# A two-helix minibinder against an AraC/XylS-type protein

The starting design was a 63-residue minibinder whose two helices lay against a largely helical surface of the target, an HTH araC/xylS-type domain-containing protein from an Acidobacteriota bacterium.

Target sequence: MSYDPRLLFAQICVHLDQTPARSLVDLSREFQVAARTIQGVVAEMTGGGKFTSFRDDILIARLTRLFLAQPNSPIKEISFELGYKSSRTFARAVRRAFGASPAELRKQIATDIAGQHAHRPRSAAAKTH

Starting binder: MSLREYRKKRRRMLRRKIIEELLDDVKKLLSSDEEPDDDAFEEFFEKVKEYYEELEELEEEEE

Modelled complex:
């Protein structure tokens, strides 16, 4: 892997998108750069943002896609796909990032989808088109 | 749902979309076998700057 700061930021994004459970220590080990270097690159590119906040944004974006694509998959299986080793650690991360449990987030996504369909009258649409 | 709750949900949705666009741009930047040149990085970083300016504007709307 290259240690170019520009390339490093892009690689951090890809690795967190794949496995948002990865810690700063994990990435420091994988890229063989100091944890402070990763924090500095993230702060520079995000206008002063913290690594944890950046990871949380990616976690919520990734998790939202998974709940949309796999609405019936058990939350435990989704947490494993994201790299979490326990449901408790996953739930803590989601609550930190979103302010709710994973089950509550999935419910809100399902409610948002139902609300988008509610503008189409169910009984009338089935009969006329 | 209150108007405040609706606006908060809208900002969260827009924030997620901006982050997904950033991640898509990263994947495009790294999709080649060759390392990106200086022009490719410059264009990417200008977009990242624009994404975070949009995110700051979303946070300011709450006030």
């Amino acid at each position: 892997m290259s240690y170019d700061p520009r390339l490093l930021f892009a690689q951090i994004c890809v690795h967190l998108d794949q496995t948002p459970a990865r810690s700063l220590v994990d990435l420091s080990r994988e890229f063989q750069v100091a944890a402070r270097t990763i924090q500095g690159v993230v702060a520079e590119m995000t206008g002063g943002g913290k690594f944890t906040s950046f990871r949380d944004d990616i976690l919520i974006a990734r998790l939202t896609r998974l709940f949309l694509a796999q609405p019936n998959s058990p939350i435990k299986e989704i947490s494993f796909e994201l790299g979490y080793k326990s449901s408790r650690t996953f739930a803590r991360a989601v609550r930190r990032a979103f302010g709710a449990s994973p089950a509550e987030l999935r419910k809100q996504i399902a409610t948002d989808i139902a609300g988008q369909h509610a503008h189409r009258p169910r009984s009338a649409a089935a009969k006329t088109h | 749902m209150s108007l405040r709750e609706y606006r908060k949900k809208r900002r969260r949705m827009l924030r997620r979309k901006i982050i997904e666009e950033l991640l898509d741009d990263v994947k495009k930047l790294l999709s080649s076998d060759e390392e990106p040149d200086d022009d490719a990085f410059e264009e990417f970083f200008e977009k990242v700057k624009e994404y975070y300016e949009e995110l700051e504007e979303l946070e300011e709307e709450e006030e």

The binder's first helix set I19, L23, V26 and L30 against a patch that included target A10, C13, I58 and A61. Around them, binder K9, R15 and K27 formed salt bridges with target D112, D57 and D17, respectively. On the second helix, F41, F44, F45, V48 and Y52 covered target R6, L7, F9, M45, T46 and F54.

All structures and effects on binding described here were computed, and none was tested experimentally.

## Trial 1: R15K

When R15K was introduced into the first helix, predicted binding stayed about the same. Lysine lay against target D57 and formed a salt bridge with it, as arginine had, suggesting that either positive group could serve. The starting design was retained.

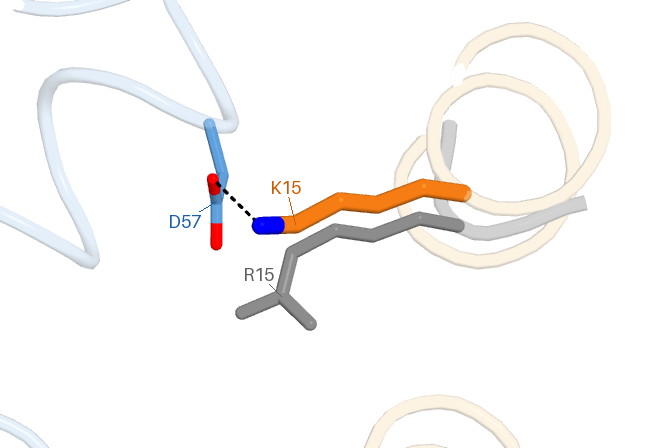
R15K beside target D57, with the old side chain in gray, the new one in orange and the target in blue. The close-ups each come from a single predicted structure, whose polar contacts are dashed; the discussion ignores those that don't recur across predictions.

## Trial 2: E20Q

The binder was changed by E20Q, and what followed was an improvement in predicted binding. On the first helix, glutamate had rested against target R65. Glutamine kept that contact, reached target A61 and hydrogen-bonded to its backbone. Elsewhere, binder D24 gained a salt bridge with target R65, and binder V26 met target V14.

Unlike a carboxylate, an amide can donate a hydrogen bond to a backbone carbonyl, which may explain the gain. E20Q was carried forward.

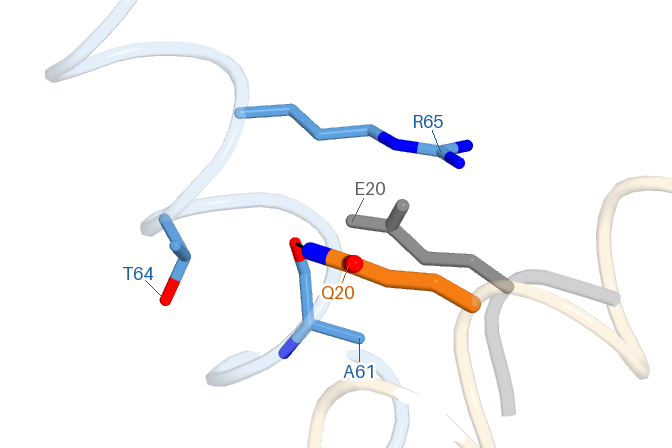
E20Q with target A61, T64 and R65.

## Trial 3: K9F, R12K, E35G and V48W

K9F, R12K, E35G and V48W were tried together, and modelled binding dropped below that of the best design so far. Binder F9 spread across target F98, Q108, I109 and D112 but gave up the salt bridge to D112. Binder K12 preserved arginine's contacts with target F98, while G35 in the loop lost a glancing touch on target L7.

On the second helix, W48 exchanged valine's contact with target F9 for one with F54 and a hydrogen bond to the target M45 backbone. The new contacts apparently did not repay the losses, though no single mutation could be blamed. All four were discarded.

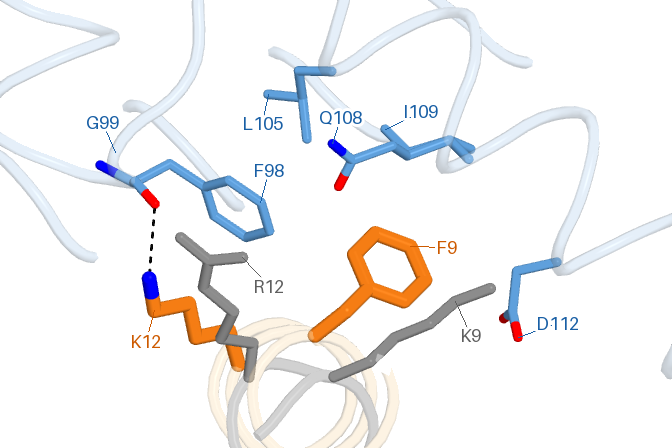
K9F and R12K with target residues including F98, Q108, I109 and D112.

## Trial 4: F44Y

With F44Y introduced into the second helix, predicted binding weakened greatly. Phenylalanine had sat against target F9, whereas tyrosine only grazed F9 and C13. The added hydroxyl probably fitted poorly in this nonpolar site, where it would need both room and a hydrogen-bonding partner. Binder F44 was kept.

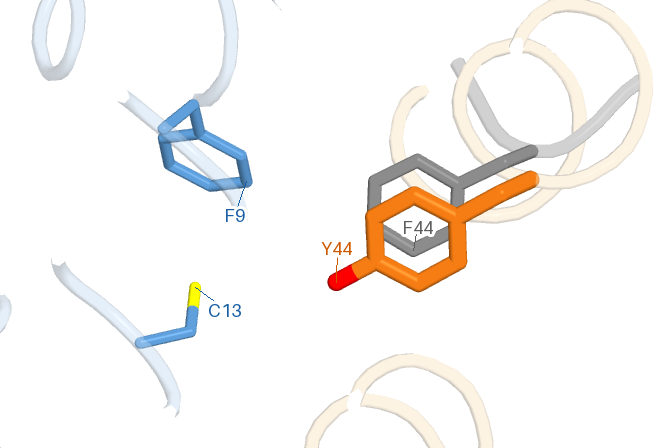
F44Y beside target F9 and C13.

## Trial 5: F45M

The next change was F45M, and the result was stronger predicted binding. On the second helix, phenylalanine had touched target R6, F9 and M45. The new methionine kept only target R6 and M45, and binder V26 lost its contact with target V14.

These losses did not explain the improvement, although a flexible side chain may have been easier to accommodate than a rigid ring. F45M joined E20Q in the best design so far.

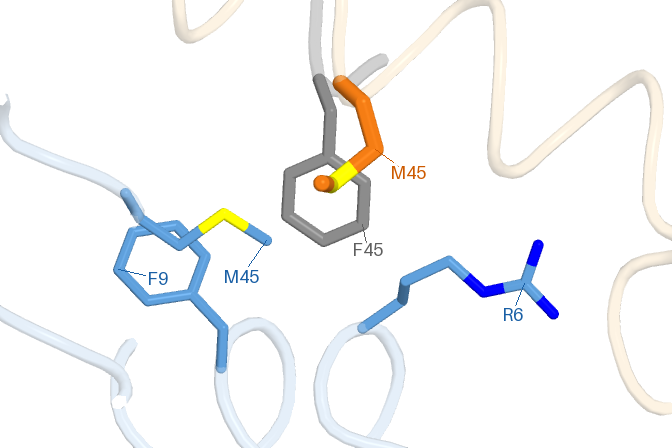
Binder F45M with target R6, F9 and M45.

## Trial 6: Y52F

Y52F was tried, and binding held steady in the model. Both rings reached from the second helix to target T46 and F54, so the hydroxyl seemed dispensable. Binder L22 also gained contact with target F54, without evident benefit. The mutation was not adopted in this trial.

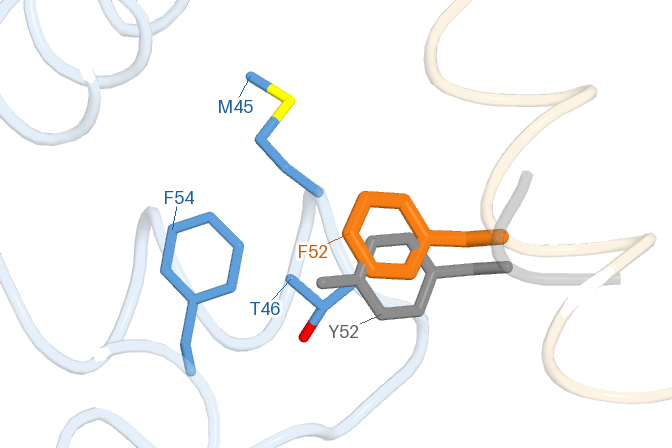
Y52F with target M45, T46 and F54.

## Trial 7: K9D, E35R, E42K and F44M

When K9D, E35R, E42K and F44M were introduced, predicted binding weakened. Reversing the charge at binder position 9 replaced the salt bridge to target D112 with a hydrogen bond to Q108. Binder R35 and K42 merely brushed target D4 and R6, respectively.

Binder M44 met target A10 instead of F9, and binder L30 gained contact with target Q11. Losing the salt bridge or the aromatic pairing could have been costly, but their effects were not separated. The set was rejected.

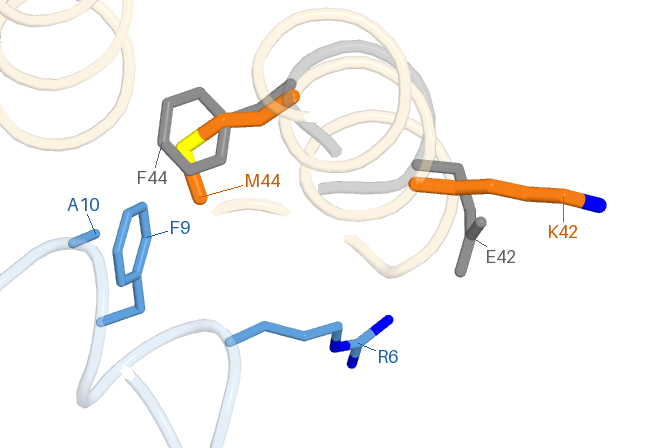
F44M and E42K with target R6, F9 and A10.

## Trial 8: E62Y

The binder was altered by E62Y, with no net effect on predicted binding. This position lay near the end of the second helix, where neither side chain made lasting contact with the target. Glutamate was retained.

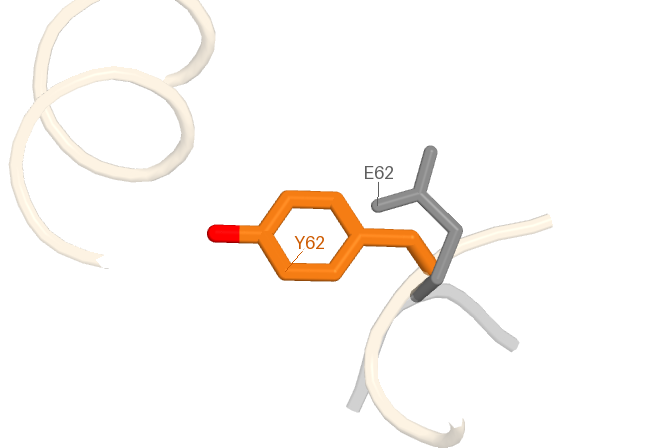
E62Y, with no target residue near enough to be drawn.

## Trial 9: R15K

R15K was tried again, now alongside E20Q and F45M, and modelled binding remained level. Lysine preserved the salt bridge to target D57 and added some packing against it. The two basic residues again appeared interchangeable, and arginine stayed.

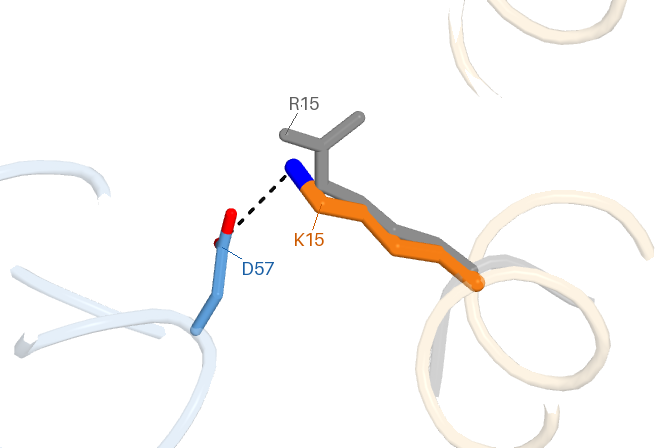
R15K next to target D57.

## Trial 10: Q20N

Introducing Q20N left predicted binding about where it was. The shorter amide still touched target A61 and R65 and still hydrogen-bonded to the A61 backbone. It added a hydrogen bond to R65, while binder D24 lost its salt bridge to that residue and binder M13 met target D112.

These exchanges may have balanced out, and the result fitted the idea that the amide mattered more than its reach. Glutamine was kept.

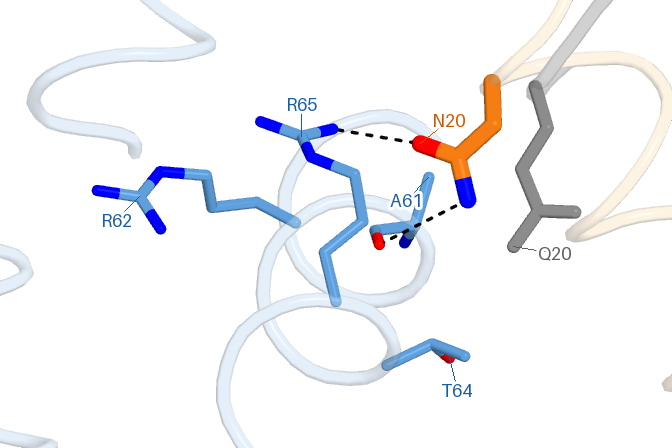
Q20N with target A61, R62, T64 and R65.

## Trial 11: K17R

The first helix was changed by K17R, and no real shift in predicted binding followed. Lysine had only skimmed target Q116, and arginine found no consistent partner, so little seemed to be at stake. The mutation was set aside.

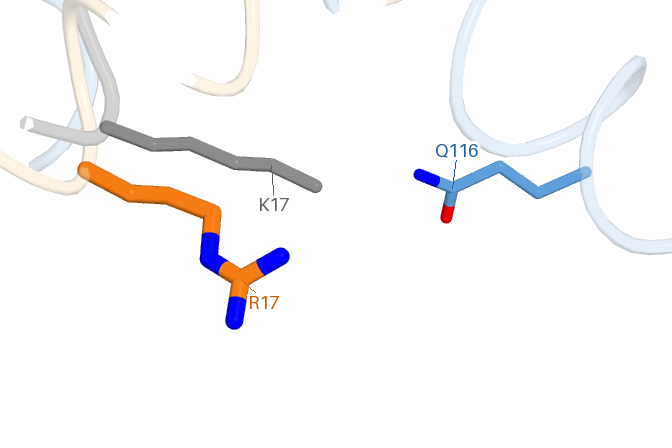
K17R near target Q116.

## Trial 12: R15I, L23F, F41S and F44L

R15I, L23F, F41S and F44L were tried as a group, and computed binding fell sharply. The binder could not be placed reliably on the target, so its new contacts were unknown.

Beforehand, binder R15 had paired with target D57, and binder L23 had nestled among target C13, D17 and I58. Binder F41 and F44 had covered target R6, L7 and F9. Removing a charge, enlarging a fitted side chain and stripping away two rings plausibly unsettled both helices at once. None of these mutations was kept.

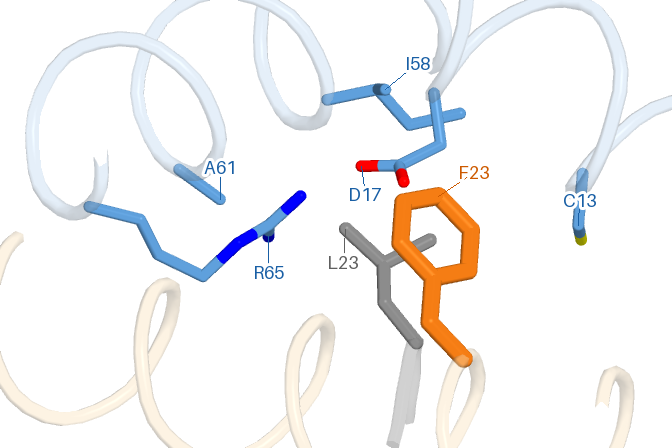
L23F with target C13, D17, I58, A61 and R65.

## Trial 13: D38E, F41L, M45E and Y52F

Once D38E, F41L, M45E and Y52F were introduced into the second helix, predicted binding improved. Each position kept its partners. Binder E38 formed the salt bridge with target R6, L41 lay against target R6 and L7, E45 against target R6 and M45, and F52 against target T46 and F54. Elsewhere, binder L22, L30 and E35 gained contacts with target F54, Q11 and L7, respectively.

The gain came even though binder E38 and E45 sat near like charges, target D4 and E44. Extra negative charge around target R6, or a better seating of the helices, may have compensated. Y52F alone had been neutral earlier, and the other mutations were not isolated, so the credit belonged to the set. All four were carried forward.

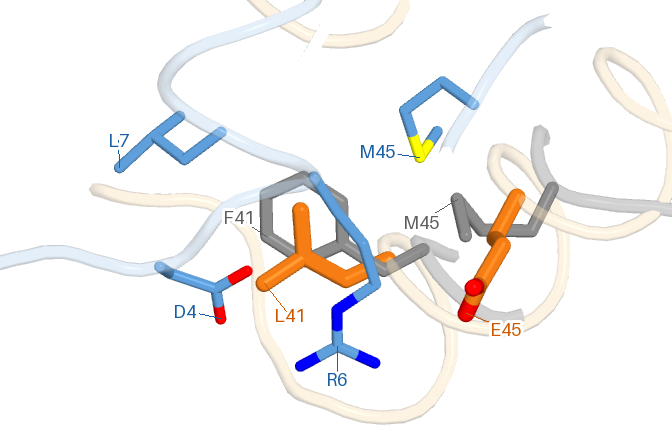
Binder F41L and M45E with target D4, R6, L7 and M45.

## Trial 14: K9R

The binder was changed by K9R, and the predicted effect on binding was negligible. Arginine maintained the salt bridge from the first helix to target D112 and also leaned on Q108. Either basic residue seemed adequate, and lysine remained.

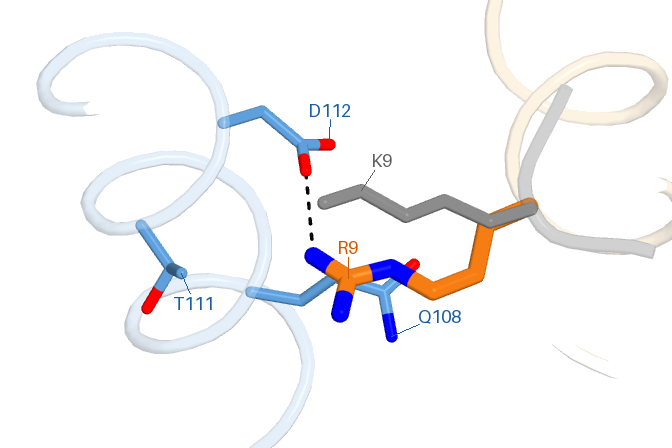
K9R with target Q108, T111 and D112.

## Trial 15: R12L, L41Y, E42L and F52H

R12L, L41Y, E42L and F52H were tried together, and binding declined in the model. Binder L12 still touched target F98 but could not make arginine's hydrogen bond to its backbone. Binder Y41 added target D4 to its contacts, L42 stayed at the fringe of target R6, and the more polar H52 kept target T46 but lost F54.

Along the first helix, M13 gained target F98 and I109, and R16 gained target A61. However, binder K9 lost its salt bridge, and binder Q20 lost both its packing and its hydrogen bond with target A61. The cost may therefore have extended beyond the mutated sites. The set was discarded.

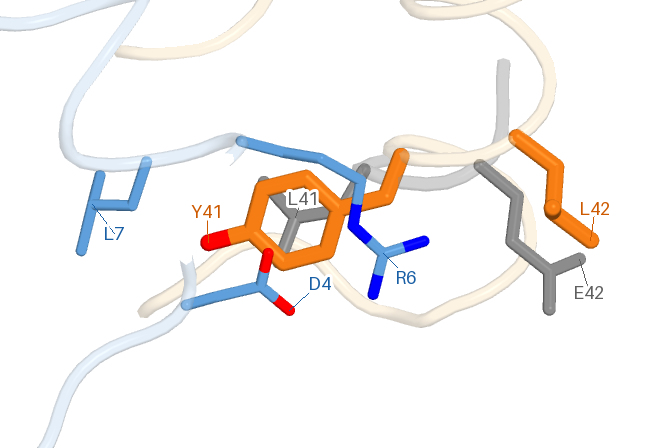
L41Y and E42L with target D4, R6 and L7.

## Trial 16: R12E, R16S, F44M and E45R

When R12E, R16S, F44M and E45R were introduced, binding was predicted to weaken. Binder E12 stayed against target F98 without the backbone hydrogen bond, and S16 traded contact with target I60 for a hydrogen bond to T64. Binder M44 left target F9 and A10 for target R6 and M45, while binder R45 brought a like charge close to that same R6.

Binder E42 gained a salt bridge with target R6, but the binder lost the K9 salt bridge, the Q20 hydrogen bond and the L22 contact with target F54. Repulsion and lost contacts may both have contributed. The best design so far was unchanged.

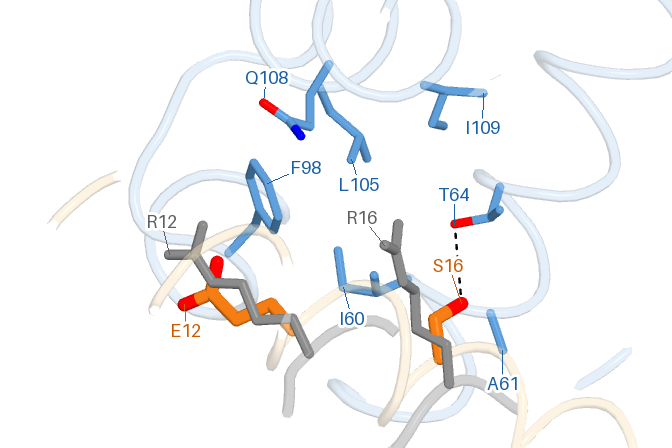
R16S and R12E with target residues including I60, A61, T64 and F98.

## Trial 17: Y6W

The binder was altered by Y6W, and predicted binding was essentially unaffected. Near the start of the first helix, neither ring engaged the target consistently, so the larger one apparently had nothing to add. Tyrosine was retained.

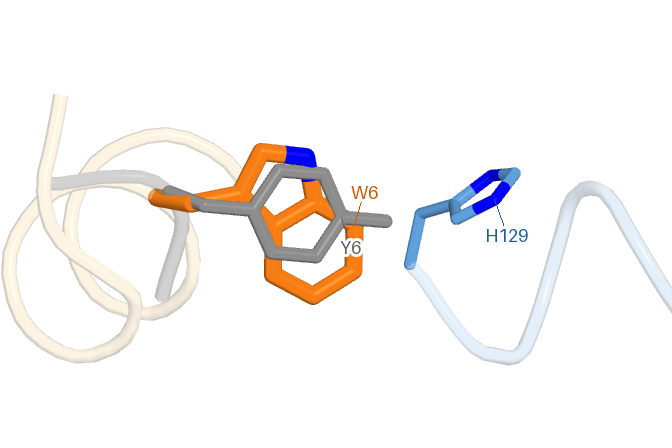
Y6W with target H129.

## The final design

The best design overall came from trial 13. It differed from the start by E20Q, D38E, F41L, F45E (by way of methionine) and Y52F. Its predicted binding was far better than that of the starting design, and its interface was modelled with confidence.

Final binder: MSLREYRKKRRRMLRRKIIQELLDDVKKLLSSDEEPDEDALEEFEEKVKEYFEELEELEEEEE

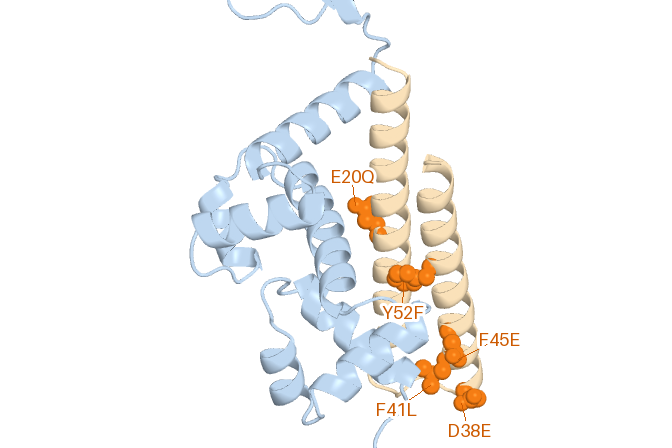
The final complex, with the target in pale blue, the binder in pale orange and the side chains that differ from the start as orange spheres.

## What this target wants from a binder

On the first helix, the predictions favored a design with a nonpolar face of I19, L22, L23, V26 and L30, although none of these was varied alone. Basic residues at binder positions 9, 15 and 27 paired with target aspartates, and lysine and arginine served equally at 9 and 15. Position 20 did best with an amide, glutamine or asparagine, able to hydrogen-bond to the target A61 backbone.

On the second helix, the clearest predicted preference was for phenylalanine at position 44, against target F9. Position 52 accepted phenylalanine or tyrosine, and position 45 did better with methionine than with phenylalanine. The favored combination placed E38, L41 and E45 around target R6, together with binder F52.

The predictions argued most directly against tyrosine at binder position 44. Evidence from grouped mutations also cautioned against replacing that ring with methionine or leucine, breaking the salt bridge to target D112, losing the backbone hydrogen bonds to target A61 and F98, or putting arginine at position 45 beside target R6. The substitutions at binder positions 6, 17 and 62, which scarcely met the target, brought no predicted gain.